Editing an antibody Fv against ribosomal protein bS18

The target is bacterial small ribosomal subunit protein bS18: MPIKRTRQTVCLLCTHNVDAVTFRDTDVLRRFISSQNKILPRKKTGSCTKHQRSIAREIKRAREMGLLGYRGQ

The starting antibody Fv is: VH: QVHLVQSGAEVKKPGASVKVSCKASGYTFNAGAIHWVRQAPGQRLEWMGWINLLFGDTRYSQKFQDRVTITRDTSASTAYMELSSLRSEDTAVYYCALINIDYGGILSAIWGQGTMVTVSS VL: DIVMTQSPDSLAVSLGERATINCKSSQNLLDSDSKENLLAWYQQKPGQPPKLLFYWASSRASGVPDRFSGSGSGTDFTLTISSLQAEDVAVYYCHQLEQSPQTFGGGTKVEIK

Numbering runs sequentially along each chain. Antibody residues are marked heavy or light, and unmarked residues belong to the target. The light chain meets a target loop bearing Phe23 and Arg24, and a charged helical stretch bearing Arg57, Glu58, Arg61 and Glu64. The heavy chain follows the target from Glu64 to Arg71, making several hydrogen bonds to its backbone. All structures and binding outcomes here are computed predictions, not measurements.

Each variant is compared with the working design, the best so far, which is initially the starting Fv.

Light D33E/S34D underperforms in silico. In CDR-L1, light Asp33 hydrogen-bonds to Ser54 and forms a salt bridge with Arg57, while light Ser34 rests against Thr22 and Phe23. The variant cannot be placed reliably, so its contacts are unknown. Adding negative charge to a loop already near Glu58 may be unfavorable.

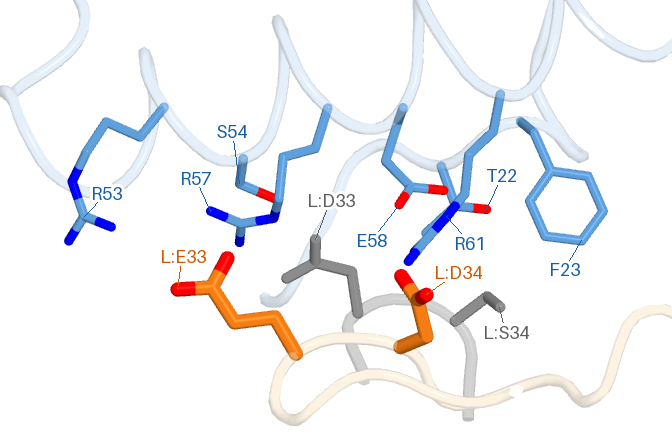
Light D33E/S34D is overlaid on the earlier pose, with old side chains gray, new ones orange, and target residues including Phe23, Arg57 and Glu58 blue. Only one of the repeated predictions is pictured each time, with dashes for its possible hydrogen bonds; the text follows the consensus of the predictions, so the two can differ.

Heavy D57S/R59I lowers predicted affinity. In CDR-H2, heavy Asp57 hydrogen-bonds to the backbone of Tyr70 and Arg71, and heavy Arg59 pairs with Glu64 and contacts Tyr70. No dependable pose emerges, but serine may be too short to keep those backbone bonds, and isoleucine cannot form a salt bridge.

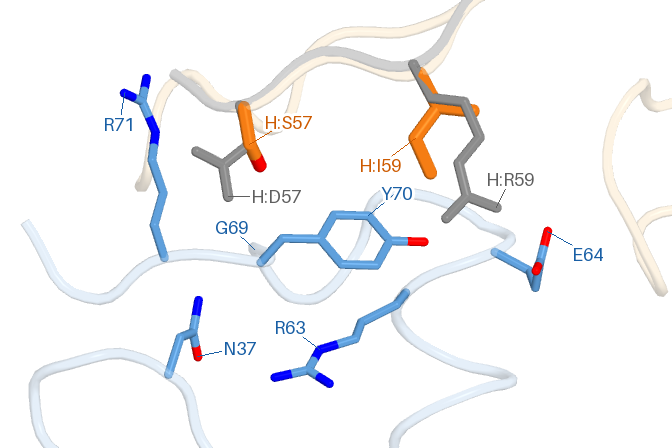
Heavy D57S/R59I is laid onto the earlier pose beside Glu64, Tyr70 and Arg71.

Predicted affinity is also lower for heavy D57K/light E98L. Lysine reverses the charge facing the Tyr70 and Arg71 backbone, and leucine removes the acid with which light Glu98 pairs with Arg61. The resulting geometry is uncertain, and this variant alone cannot show which edit is responsible.

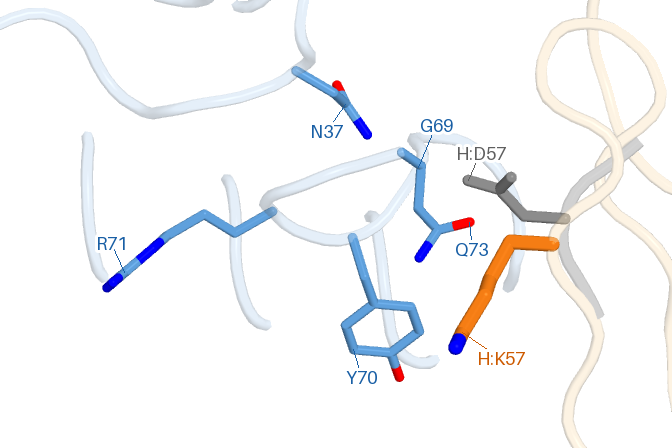
Heavy D57K is shown with Gly69, Tyr70 and Arg71.

Light D31E, a single edit, underperforms in silico. Light Asp31 lies against Phe23 and forms a salt bridge with Arg61, close to the like charge of Glu58. Glutamate keeps the charge and adds only a methylene, yet the model finds no convincing placement. This suggests that reach matters where an acid sits between attracting and repelling neighbors.

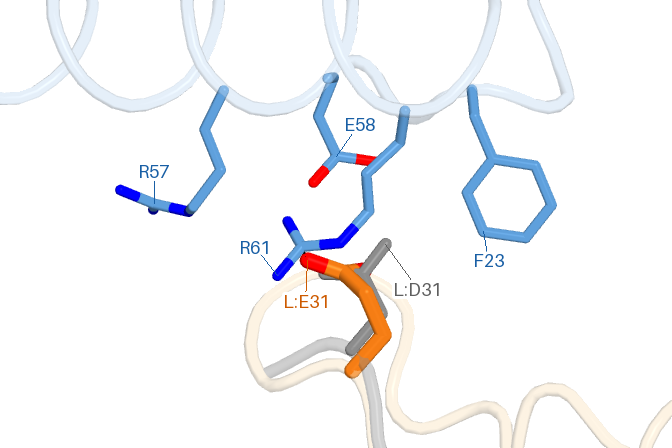
Light D31E appears among Phe23, Arg57, Glu58 and Arg61.

With heavy F55I/R59D, predicted affinity is lower, and the starting Fv remains the working design. The edits remove the aromatic ring lying on Gly69 and replace the basic partner of Glu64 with an acid. Repulsion from Glu64 is plausible, though there is no trustworthy pose to confirm it.

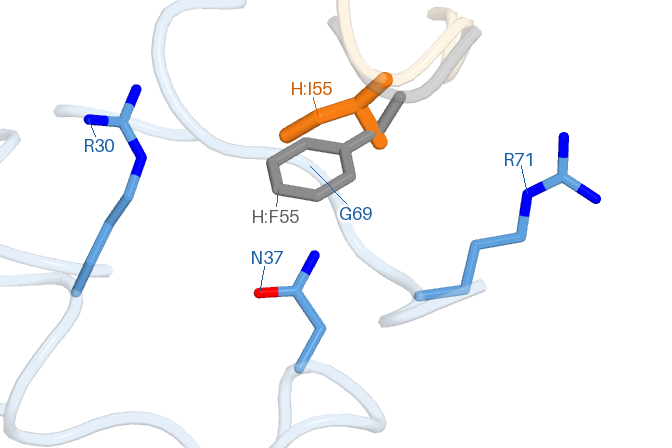
Heavy F55I is superimposed on the earlier pose near Asn37 and Gly69.

Light E36S outperforms in silico and is carried forward. Light Glu36 contacts Phe23 and forms a salt bridge with Arg24; serine keeps the Phe23 contact and hydrogen-bonds to Arg24 instead. A small neutral group may suit this acid-rich antibody loop better. Distant shifts could also contribute: heavy Thr58 gains a backbone hydrogen bond to Tyr70, heavy Arg59 lets go of Tyr70, and light Trp56 loses contact with Met65.

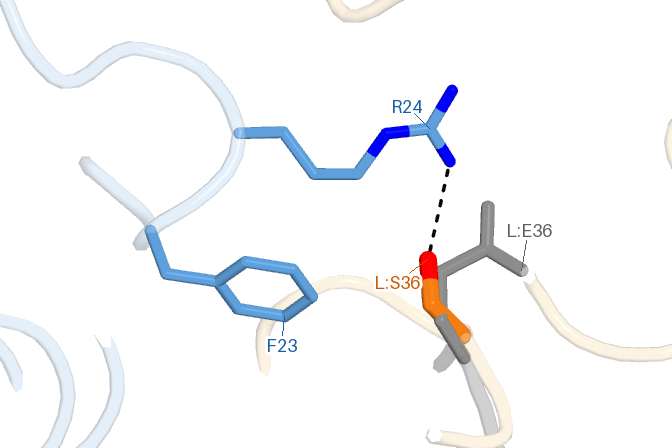
Light E36S is shown beside Phe23 and Arg24.

Heavy I101P/light D33H gives far lower predicted affinity. Heavy Ile101 in CDR-H3 nestles against Phe23, Arg24 and Leu67, and proline could both shrink that contact and bend the loop. Histidine removes the light-chain acid that pairs with Arg57. Either edit might be costly, but the modelled complex is too uncertain to tell.

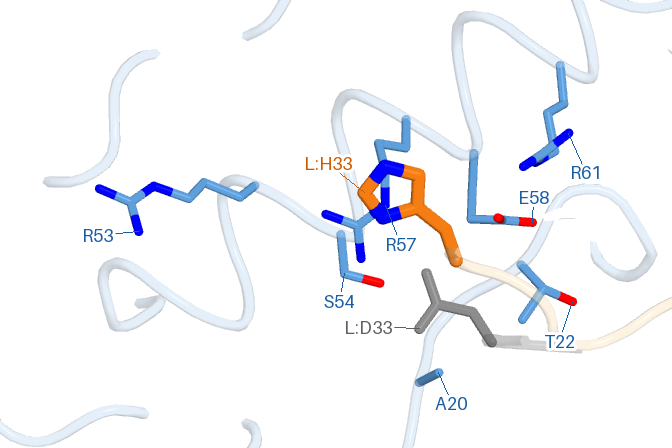
Light D33H is overlaid on the earlier pose near Ser54, Arg57 and Glu58.

Heavy F55N/Y103R outperforms the working design by a wide margin in silico and replaces it. Heavy Tyr103 only grazes Asp27, whereas arginine forms a salt bridge with it. Heavy Phe55, by now resting on both Asn37 and Gly69, gives way to an asparagine that hardly reaches either. Elsewhere, light Trp56 regains Met65 and heavy Trp50 loses its packing against Glu64. The new charge pair is an appealing explanation, but neither edit is tested alone.

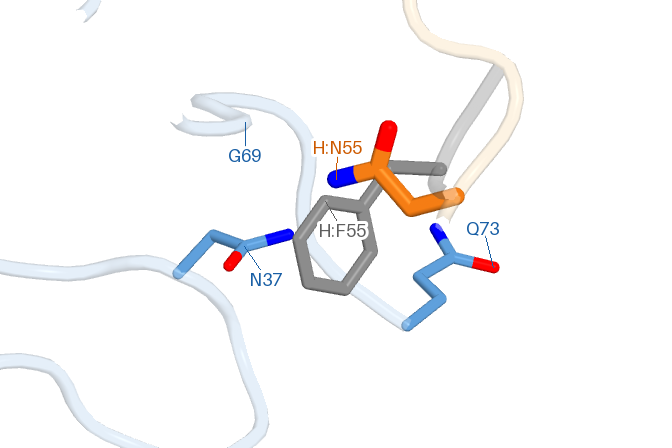
Heavy F55N is drawn with Asn37, Gly69 and Gln73.

Predicted affinity falls steeply with heavy T58Q/I99F. Heavy Thr58 makes a backbone hydrogen bond to Tyr70, which glutamine could in principle keep, and heavy Ile99 just brushes Leu67. The variant has no well-defined pose, and these contacts do not explain so large a loss. Bulkier side chains may disturb the antibody's own packing.

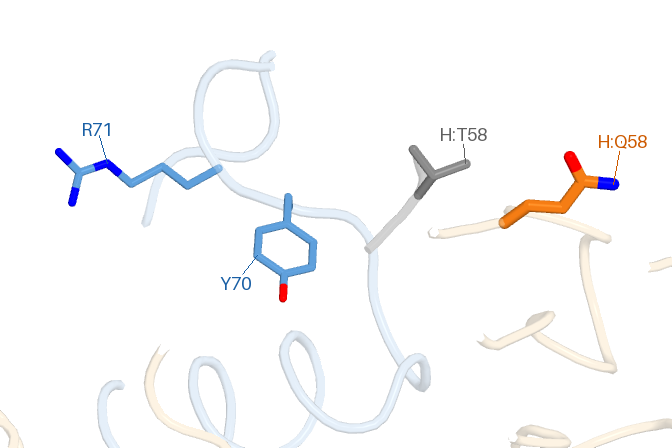
Heavy T58Q appears next to Tyr70 and Arg71.

Heavy A31K/light E98L has higher predicted affinity, and both edits join the working design. Heavy Ala31 has no lasting target contact, while lysine comes just within reach of Asp27 and may add some attraction. Light Leu98 trades the salt bridge with Arg61 for packing against it, which arginine's long carbon chain allows. Light Asp33 also gains contact with Ala20, and light Asp31 loses its packing against Arg61. Because light E98L is tolerated here, heavy D57K becomes the likelier cause of the earlier loss, although the background has changed.

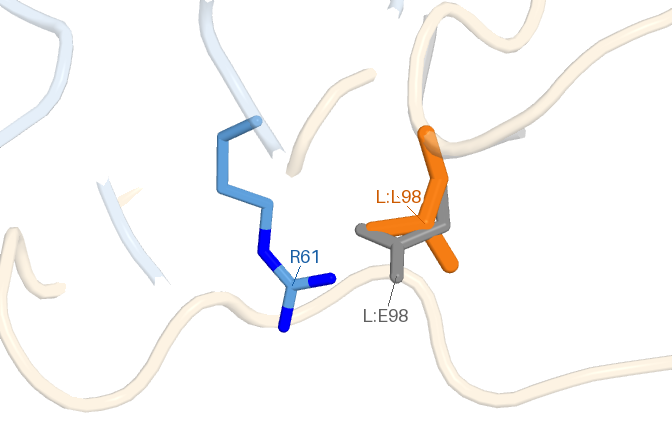
Light E98L is shown with Arg61.

Heavy I101L/A109I leaves predicted affinity about the same and is not kept. Leucine meets Phe23, Arg24 and Leu67 as heavy Ile101 does, suggesting that this patch accepts either aliphatic shape. Heavy position 109 makes no consistent target contact with either side chain.

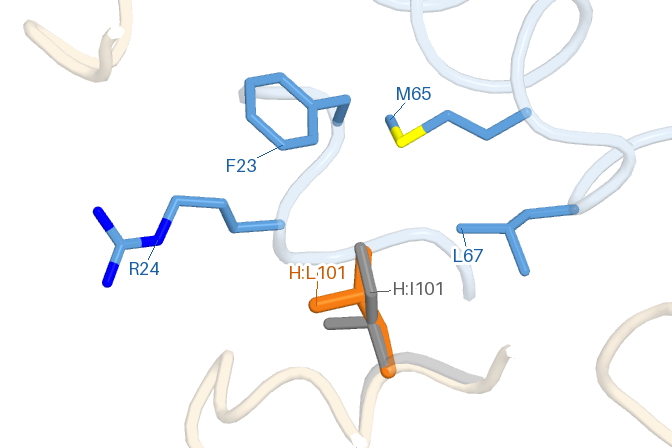
Heavy I101L appears among Phe23, Arg24, Met65 and Leu67.

Heavy T28N/L54D performs on a par with the working design in silico and is set aside. Neither original residue holds a contact with the target. Heavy Asn28 still makes none, while heavy Asp54 gains a salt bridge with Arg30. Across the interface, light Trp56 loses contact with Arg24.

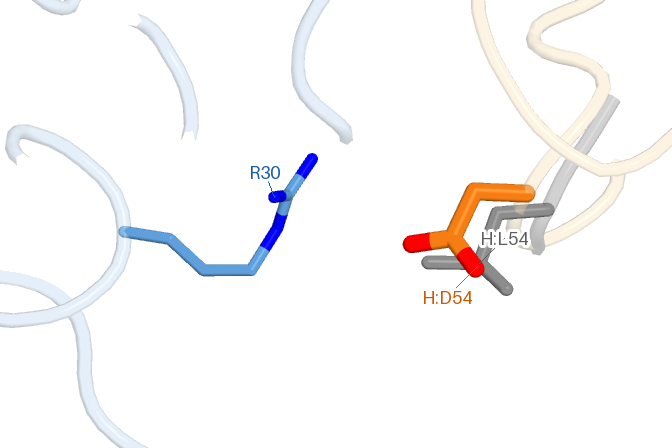
Heavy L54D is drawn beside Arg30.

Heavy D57E/G105R markedly underperforms in silico. The longer heavy Glu57 keeps the hydrogen bond to the Tyr70 backbone but loses the one to Arg71, and the bond from heavy Thr58 to Tyr70 also disappears. Heavy Arg105, like the glycine it replaces, only skims Arg24. A poorer fit along the target backbone would agree with the other variants at heavy position 57, but losing a flexible glycine and adding positive charge near Arg24 could matter too.

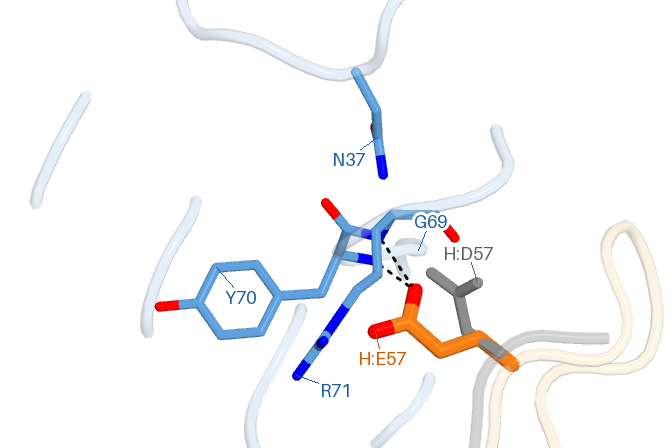
Heavy D57E is shown with Gly69, Tyr70 and Arg71.

Heavy L54D alone leaves predicted affinity essentially unchanged and is not adopted. The salt bridge with Arg30 forms again, while light Asp33 loses contact with Ala20. A charge pair at the edge of an interface may only repay the cost of displacing water from its charged groups.

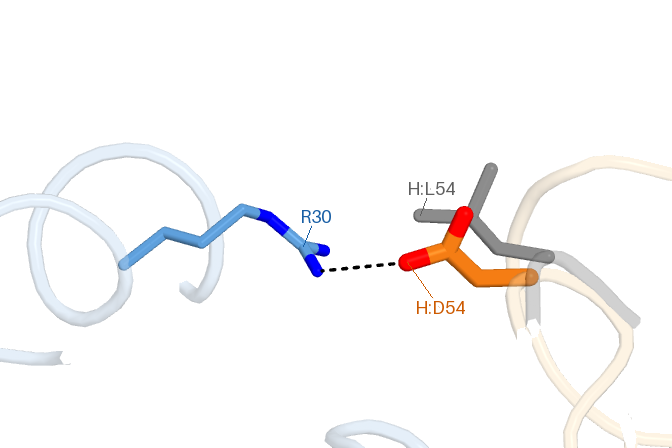
The single edit heavy L54D appears with Arg30.

For heavy I101R/G104N, predicted affinity is far lower. Heavy Arg101 gains a salt bridge with Glu58, but gives up the isoleucine's contact with Phe23 and sits near the like charges of Arg24 and Arg61. Heavy Asn104 makes only glancing contact with Val21 and Arg24. Heavy Asn52 and heavy Arg59 gain hydrogen bonds, while heavy Thr58 loses its bond to Tyr70 and light Asp31 leaves Phe23. Repulsion and lost packing probably outweigh the gains, though replacing the glycine may contribute.

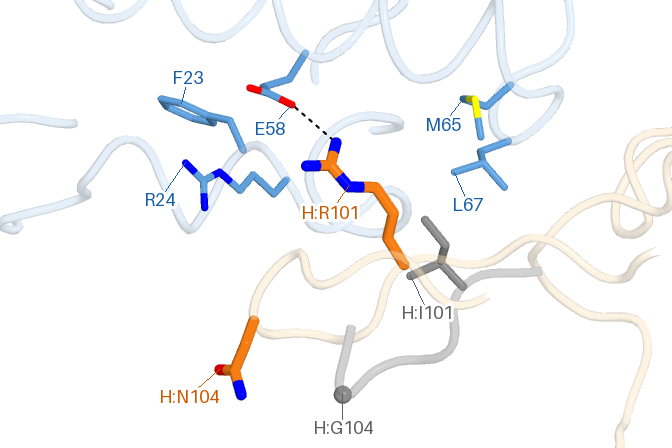
Heavy I101R/G104N is drawn with Phe23, Arg24, Glu58 and Leu67.

The best design overall carries heavy A31K/F55N/Y103R and light E36S/E98L. Its predicted affinity is far higher than that of the starting Fv, and its interface is modelled with moderate confidence.

Its sequence is: VH: QVHLVQSGAEVKKPGASVKVSCKASGYTFNKGAIHWVRQAPGQRLEWMGWINLLNGDTRYSQKFQDRVTITRDTSASTAYMELSSLRSEDTAVYYCALINIDRGGILSAIWGQGTMVTVSS VL: DIVMTQSPDSLAVSLGERATINCKSSQNLLDSDSKSNLLAWYQQKPGQPPKLLFYWASSRASGVPDRFSGSGSGTDFTLTISSLQAEDVAVYYCHQLLQSPQTFGGGTKVEIK

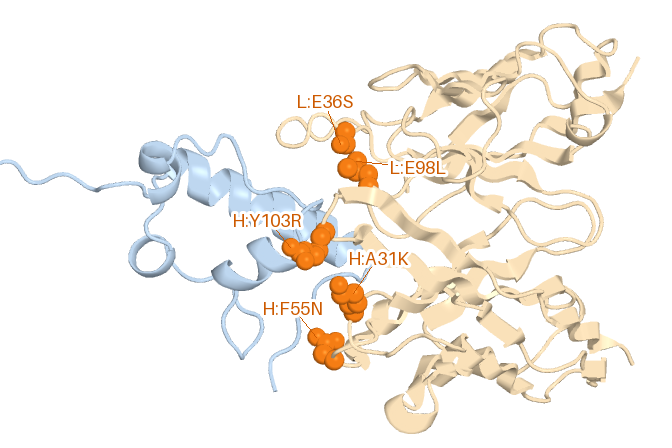
The whole final complex shows the target in pale blue and the antibody in pale orange, with side chains that differ from the start as orange spheres.

Against bS18, the predictions favor nonpolar cover for Phe23, Met65 and Leu67, supplied by isoleucine or leucine at heavy position 101 together with heavy Trp50, light Leu38, light Trp56 and light Leu97. They favor short acids at the polar contacts: heavy Asp57 on the Tyr70 and Arg71 backbone, light Asp31 at Arg61, and light Asp33 at Arg57. Heavy Arg59 supplies the positive partner for Glu64, and serine is preferred to glutamate at light position 36, beside Arg24.

With support only from paired edits, the predictions also favor asparagine at heavy position 55, leucine at light position 98, and basic side chains at heavy positions 31 and 103, although the salt bridge to Asp27 is not among the final model's steady contacts. They argue against lengthening light Asp31 and, less directly, against replacing light Asp33, heavy Asp57 or heavy Arg59, putting proline or arginine at heavy position 101, or enlarging heavy Thr58, heavy Ile99 or the CDR-H3 glycines. An added salt bridge is not enough by itself to raise predicted affinity, so the existing packing and backbone hydrogen bonds are the features to preserve first.